The target, a bacterial antitoxin: MDALTYSYTRQHLTAVMDQVNEDRAPVLVTRQNGKPVVMMSLDDYNALEETAYLLRSPENARRLAASIEQLRRGGGQARELDEGNETPDAD

The starting design, an 83-residue minibinder: MSPAEAAEKALEILKEIREIGSEKAKNDPMKALILLKLQIAIARFLQLFKKAAESGGEDSIDEEEVRELSEEIMKLYKEFMNN

The site spans a strand-and-loop region of the target, including D2, R24, P26 and M40, and a helical stretch from D44 to R72. Binder helix 2 runs across both, while helix 1 meets target L55 and I68.

All structures and changes in binding here come from computation, not experiment. Each round mutates the working design, the best so far, and is judged against it.

## Round 1: R18F/K37R/I40F

R18F/K37R/I40F is predicted to bind far worse. Originally, binder R18 touches target L55, binder K37 forms a salt bridge with target D2, and binder I40 nestles among target P26, M40, D44 and L48. Phenylalanine may crowd that spot, but the mutant cannot be placed reliably, and no single mutation can be blamed.

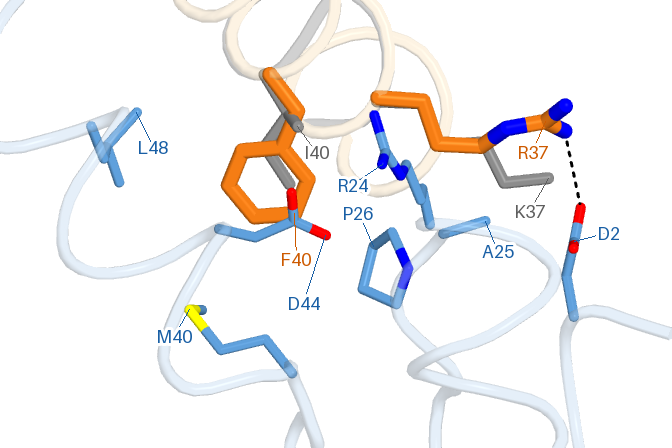
I40F and K37R, with old side chains gray and new ones orange, beside target D2, P26, M40 and L48 in blue. Here and below, any dashes link polar atoms that lie close in one sampled model; some don't hold up in repeat predictions, and the text doesn't count them.

## Round 2: F49V

With F49V, predicted binding is essentially unchanged. This helix 2 side chain trades target I68 for L71. Elsewhere, binder I61 leaves target L71, and binder E8 gains a salt bridge to target R72. The aromatic ring seems dispensable, but the starting design stays.

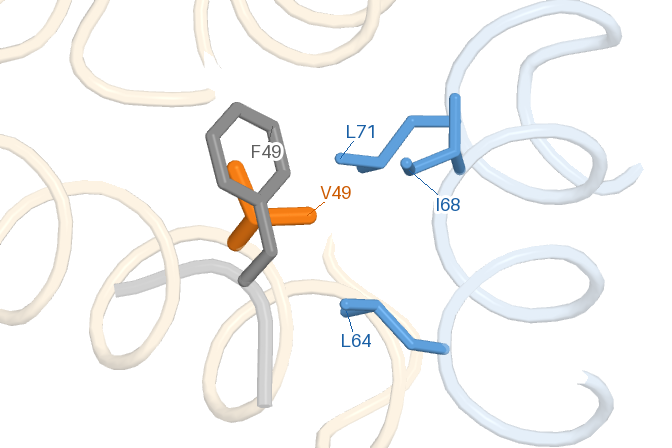
F49V beside target L64, I68 and L71.

## Round 3: A4V/L33T/E65W

A4V/L33T/E65W underperforms in silico. Binder L33 rests against target D2 and P26, whereas threonine meets target M1, and binder K37 loses its salt bridge. Binder position 4 only grazes the target and position 65 makes no lasting contact, so L33T is the likeliest cause, though it is not tested alone.

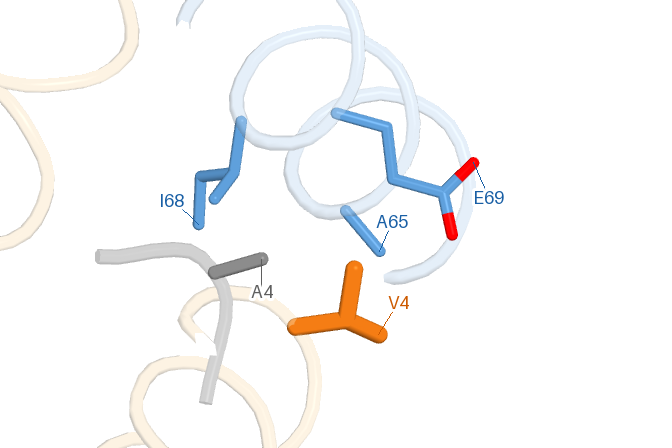
A4V near target A65, I68 and E69.

## Round 4: M30Y/K37R/A43L

M30Y/K37R/A43L is predicted to diminish binding sharply, and yields no trustworthy complex. Beforehand, binder M30 is peripheral, K37 pairs with target D2, and binder A43 lies against target A47 and L48. Alanine lets helices approach closely, so leucine may push them apart, although the other mutations could contribute.

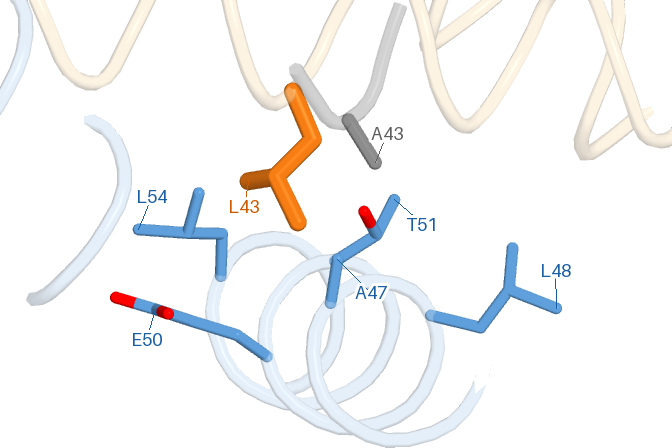
A43L facing target A47, L48 and T51.

## Round 5: L36E

L36E is computed to be unfavorable. The helix 2 leucine covers target P26, V38 and M40, while glutamate only brushes target M40 and L48. A carboxylate is costly to remove from water, and this hydrophobic patch probably offers little in return.

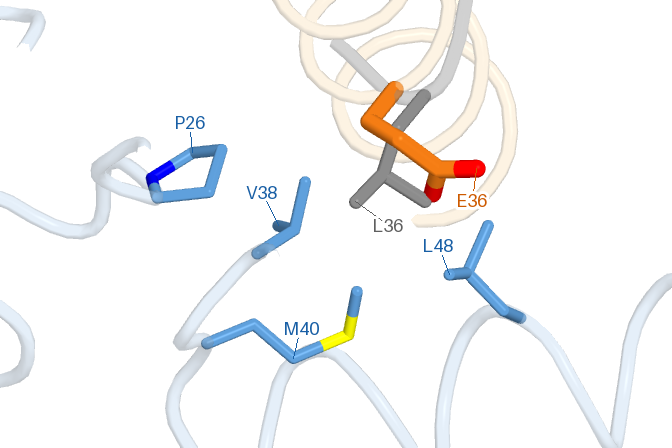
L36E with target P26, V38, M40 and L48.

## Round 6: L33Y/A43W/L46I

Predicted binding is greatly reduced by L33Y/A43W/L46I. All three original residues touch the target: binder L33 at target D2 and P26, binder A43 at target A47 and L48, and binder L46 at target L64. The new contacts are uncertain. Crowding at position 43 would fit round 4, but remains an inference.

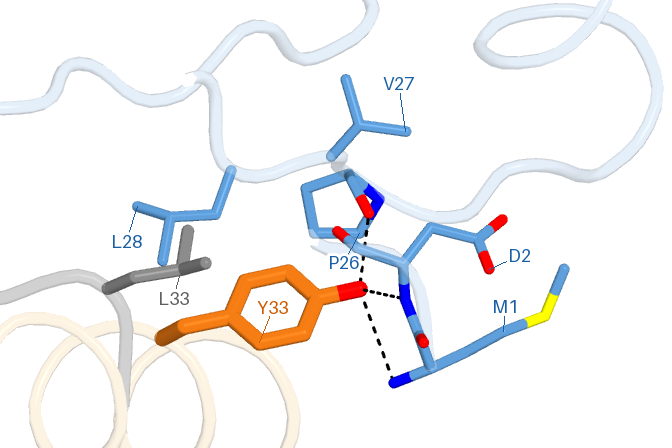
L33Y near target D2, P26, V27 and L28.

## Round 7: P3I/Q47L/F49V

P3I/Q47L/F49V is predicted to bind better and becomes the working design. Binder position 47 gives up a hydrogen bond to target E50, and the leucine instead lies against target A47 and E50. Binder position 49 again moves from target I68 to L71, while position 3 remains marginal. On helix 1, E8 pairs with target R72, and binder L11 replaces L14 against target L55.

Since F49V alone is neutral, Q47L is a plausible contributor: leucine can cover a methyl group and the nonpolar stem of a glutamate. This round does not isolate it, however.

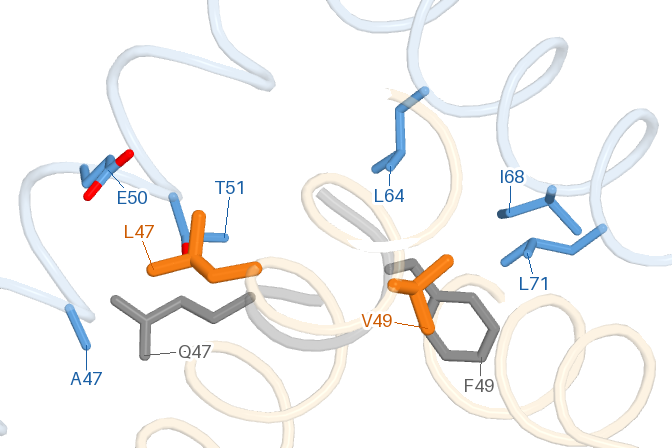
Q47L and F49V with target A47, E50, I68 and L71.

## Round 8: S22P/A43S/S70G

S22P/A43S/S70G leaves predicted binding about the same and is not kept. Binder positions 22 and 70 make no stable target contact. Serine at 43 retains alanine's neighbors, target A47, L48 and T51, and adds a hydrogen bond to T51. A small polar residue apparently fits, though the bond may only repay the cost of shedding water.

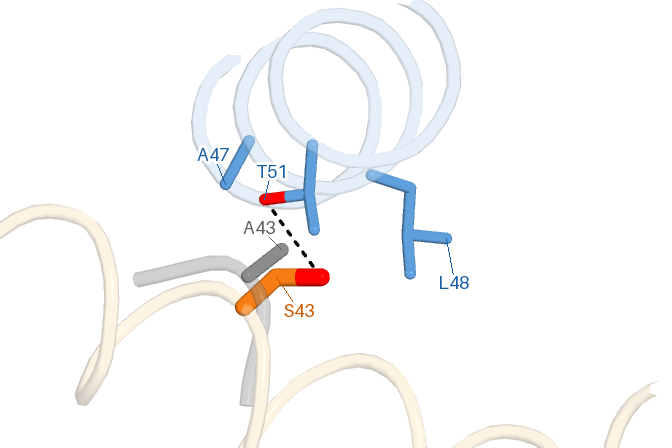
A43S beside target A47, L48 and T51.

## Round 9: M30K/L46W/L47W

M30K/L46W/L47W underperforms by a wide margin in silico. Binder W46 engages target L64 and I68 more fully than leucine does, but binder W47 only skims target E50, and position 30 loses its faint contacts. The binder shifts, breaking the salt bridge to target R72 and losing contacts with target L54 and S67. The large rings may prevent helix 2 from seating as before.

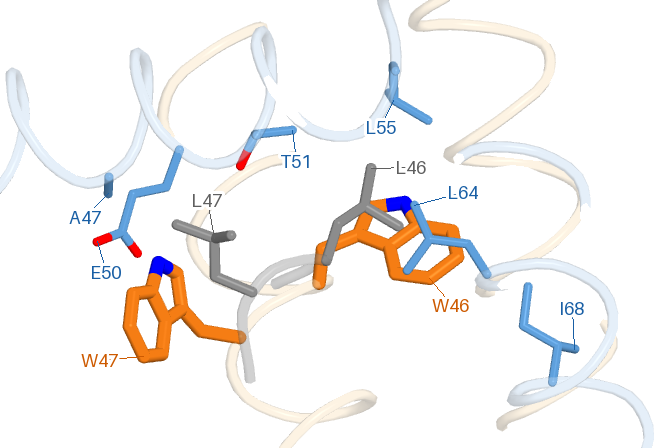
L46W and L47W among target A47, E50, L64 and I68.

## Round 10: L47V

L47V is predicted to bind worse. Valine still touches target A47 and E50, but the binder repositions. Despite some new contacts, binder E8, L11 and P29 part from target R72, L55 and L28, respectively. Hydrophobicity alone seems insufficient: valine is shorter than leucine, and its beta-branching suits a helix less well.

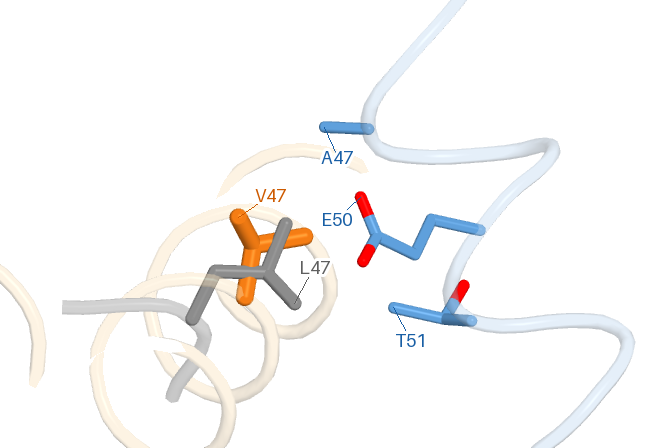
L47V against target A47, E50 and T51.

## Round 11: R44Q

Predicted binding is reduced with R44Q. Binder R44 lies against target R24 despite their like charges, and glutamine exchanges that contact for a hydrogen bond to target D44. Arginines can associate through their flat ends and long stems, so the lost packing may outweigh any relief from repulsion.

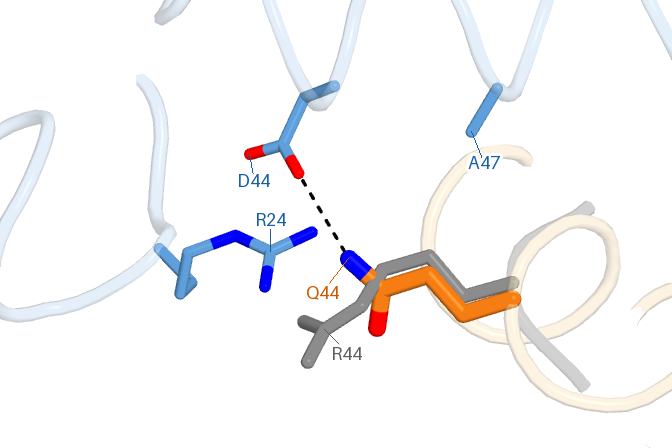
R44Q with target R24, D44 and A47.

## Round 12: L47N

L47N is computed to be unfavorable. Where leucine sits firmly against target A47 and E50, the shorter, polar asparagine makes only glancing contact with them and with target T51. Together with round 10, this suggests that both reach and nonpolar surface matter here.

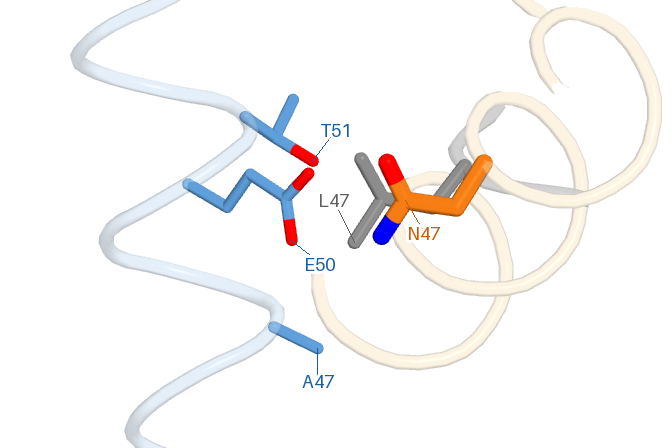
L47N near target A47, E50 and T51.

## Round 13: L14Y

L14Y is predicted to boost binding and joins the working design. Binder L14, on helix 1, scarcely reaches target L55, whereas tyrosine settles against it. Binder L36 also gains contact with target M40. The longer aromatic side chain probably closes a gap over the target leucine.

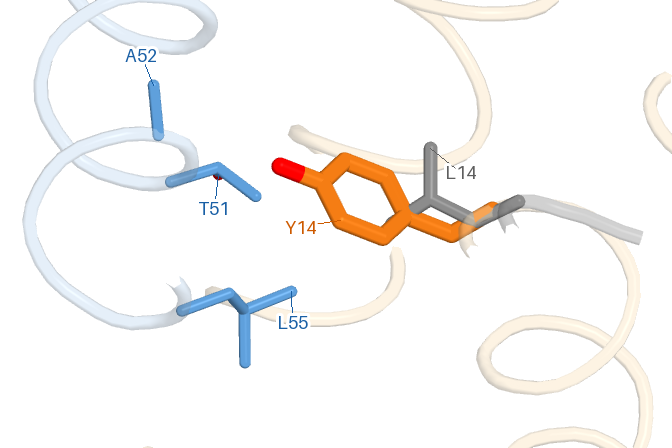
L14Y beside target T51, A52 and L55.

## Round 14: E5R/K37Y/E58P

E5R/K37Y/E58P underperforms in silico. Binder Y37 touches target M1, A25 and P26 but forfeits lysine's salt bridge to target D2, which binder L33 also leaves. Binder position 5 loses a faint contact with target R72, and binder loop residue P58 gains target L71. The lost charge pair may outweigh the added packing, though the three effects cannot be separated.

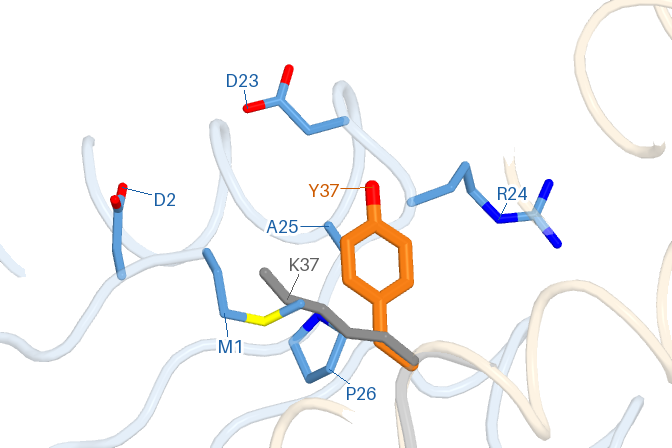
K37Y among target M1, D2, A25 and P26.

## Round 15: L33W/K37F/I40Y

L33W/K37F/I40Y is predicted to bind much worse, with no dependable bound arrangement. The original residues occupy successive turns of helix 2 and all touch target P26. Three aromatic rings plausibly overfill this region, and phenylalanine cannot form the salt bridge to target D2.

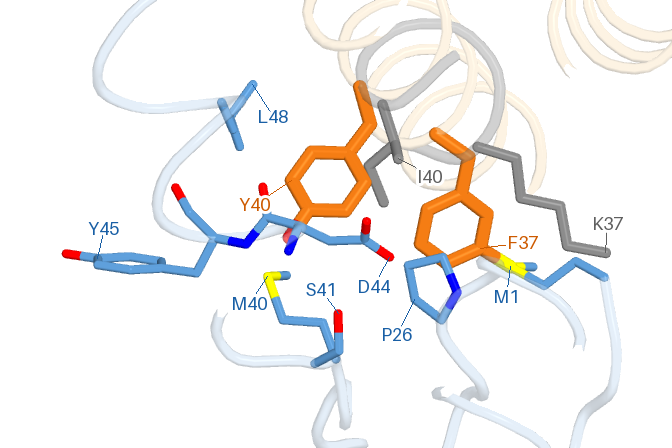
I40Y and K37F with target P26, M40, D44 and L48.

## Round 16: I61L

I61L makes no appreciable difference to predicted binding and is not adopted. This binder loop position goes from no persistent contact to a light touch on target L71, probably too little to matter.

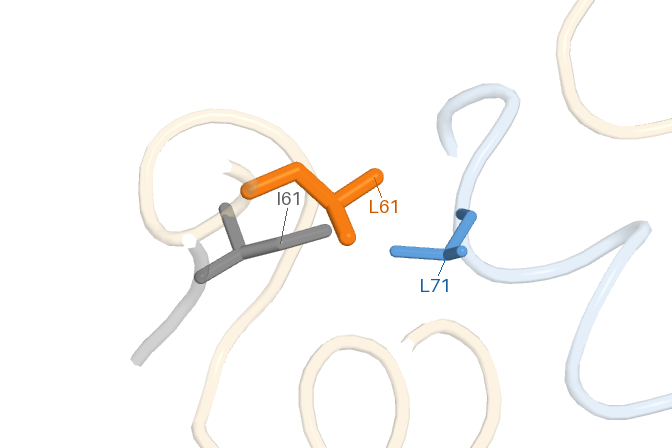
I61L near target L71.

## The resulting design

The best design carries P3I/L14Y/Q47L/F49V, from rounds 7 and 13: MSIAEAAEKALEIYKEIREIGSEKAKNDPMKALILLKLQIAIARFLLLVKKAAESGGEDSIDEEEVRELSEEIMKLYKEFMNN

It is predicted to bind far better than the starting design, and its interface is modelled with confidence.

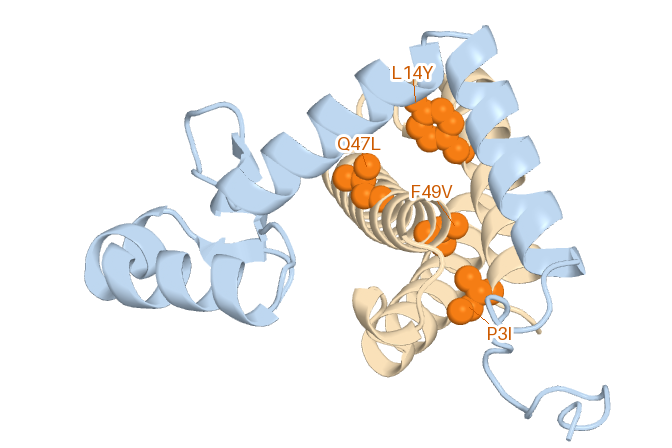
The final complex, with the target pale blue, the binder pale orange and side chains that differ from the start as orange spheres.

## What this target wants

The predictions favor a closely fitted helix 2. They support aliphatic residues at binder positions 33, 36 and 40 around target P26 and M40, lysine at binder 37 opposite target D2, and arginine at binder 44 beside target R24. Binder position 43 does well with alanine or serine, and position 47 prefers leucine to valine or asparagine. On helix 1, tyrosine at 14 is favored against target L55. Binder L11 shares that surface and binder E8 pairs with target R72, though neither is tested directly.

The predictions argue against glutamate at binder position 36, shorter side chains at 47, and replacing R44 with glutamine merely because a like charge is nearby. They also discourage adding bulk along the contact face of helix 2. Every large predicted loss includes such a change, although always among several mutations, so that warning applies to the face more securely than to any one position.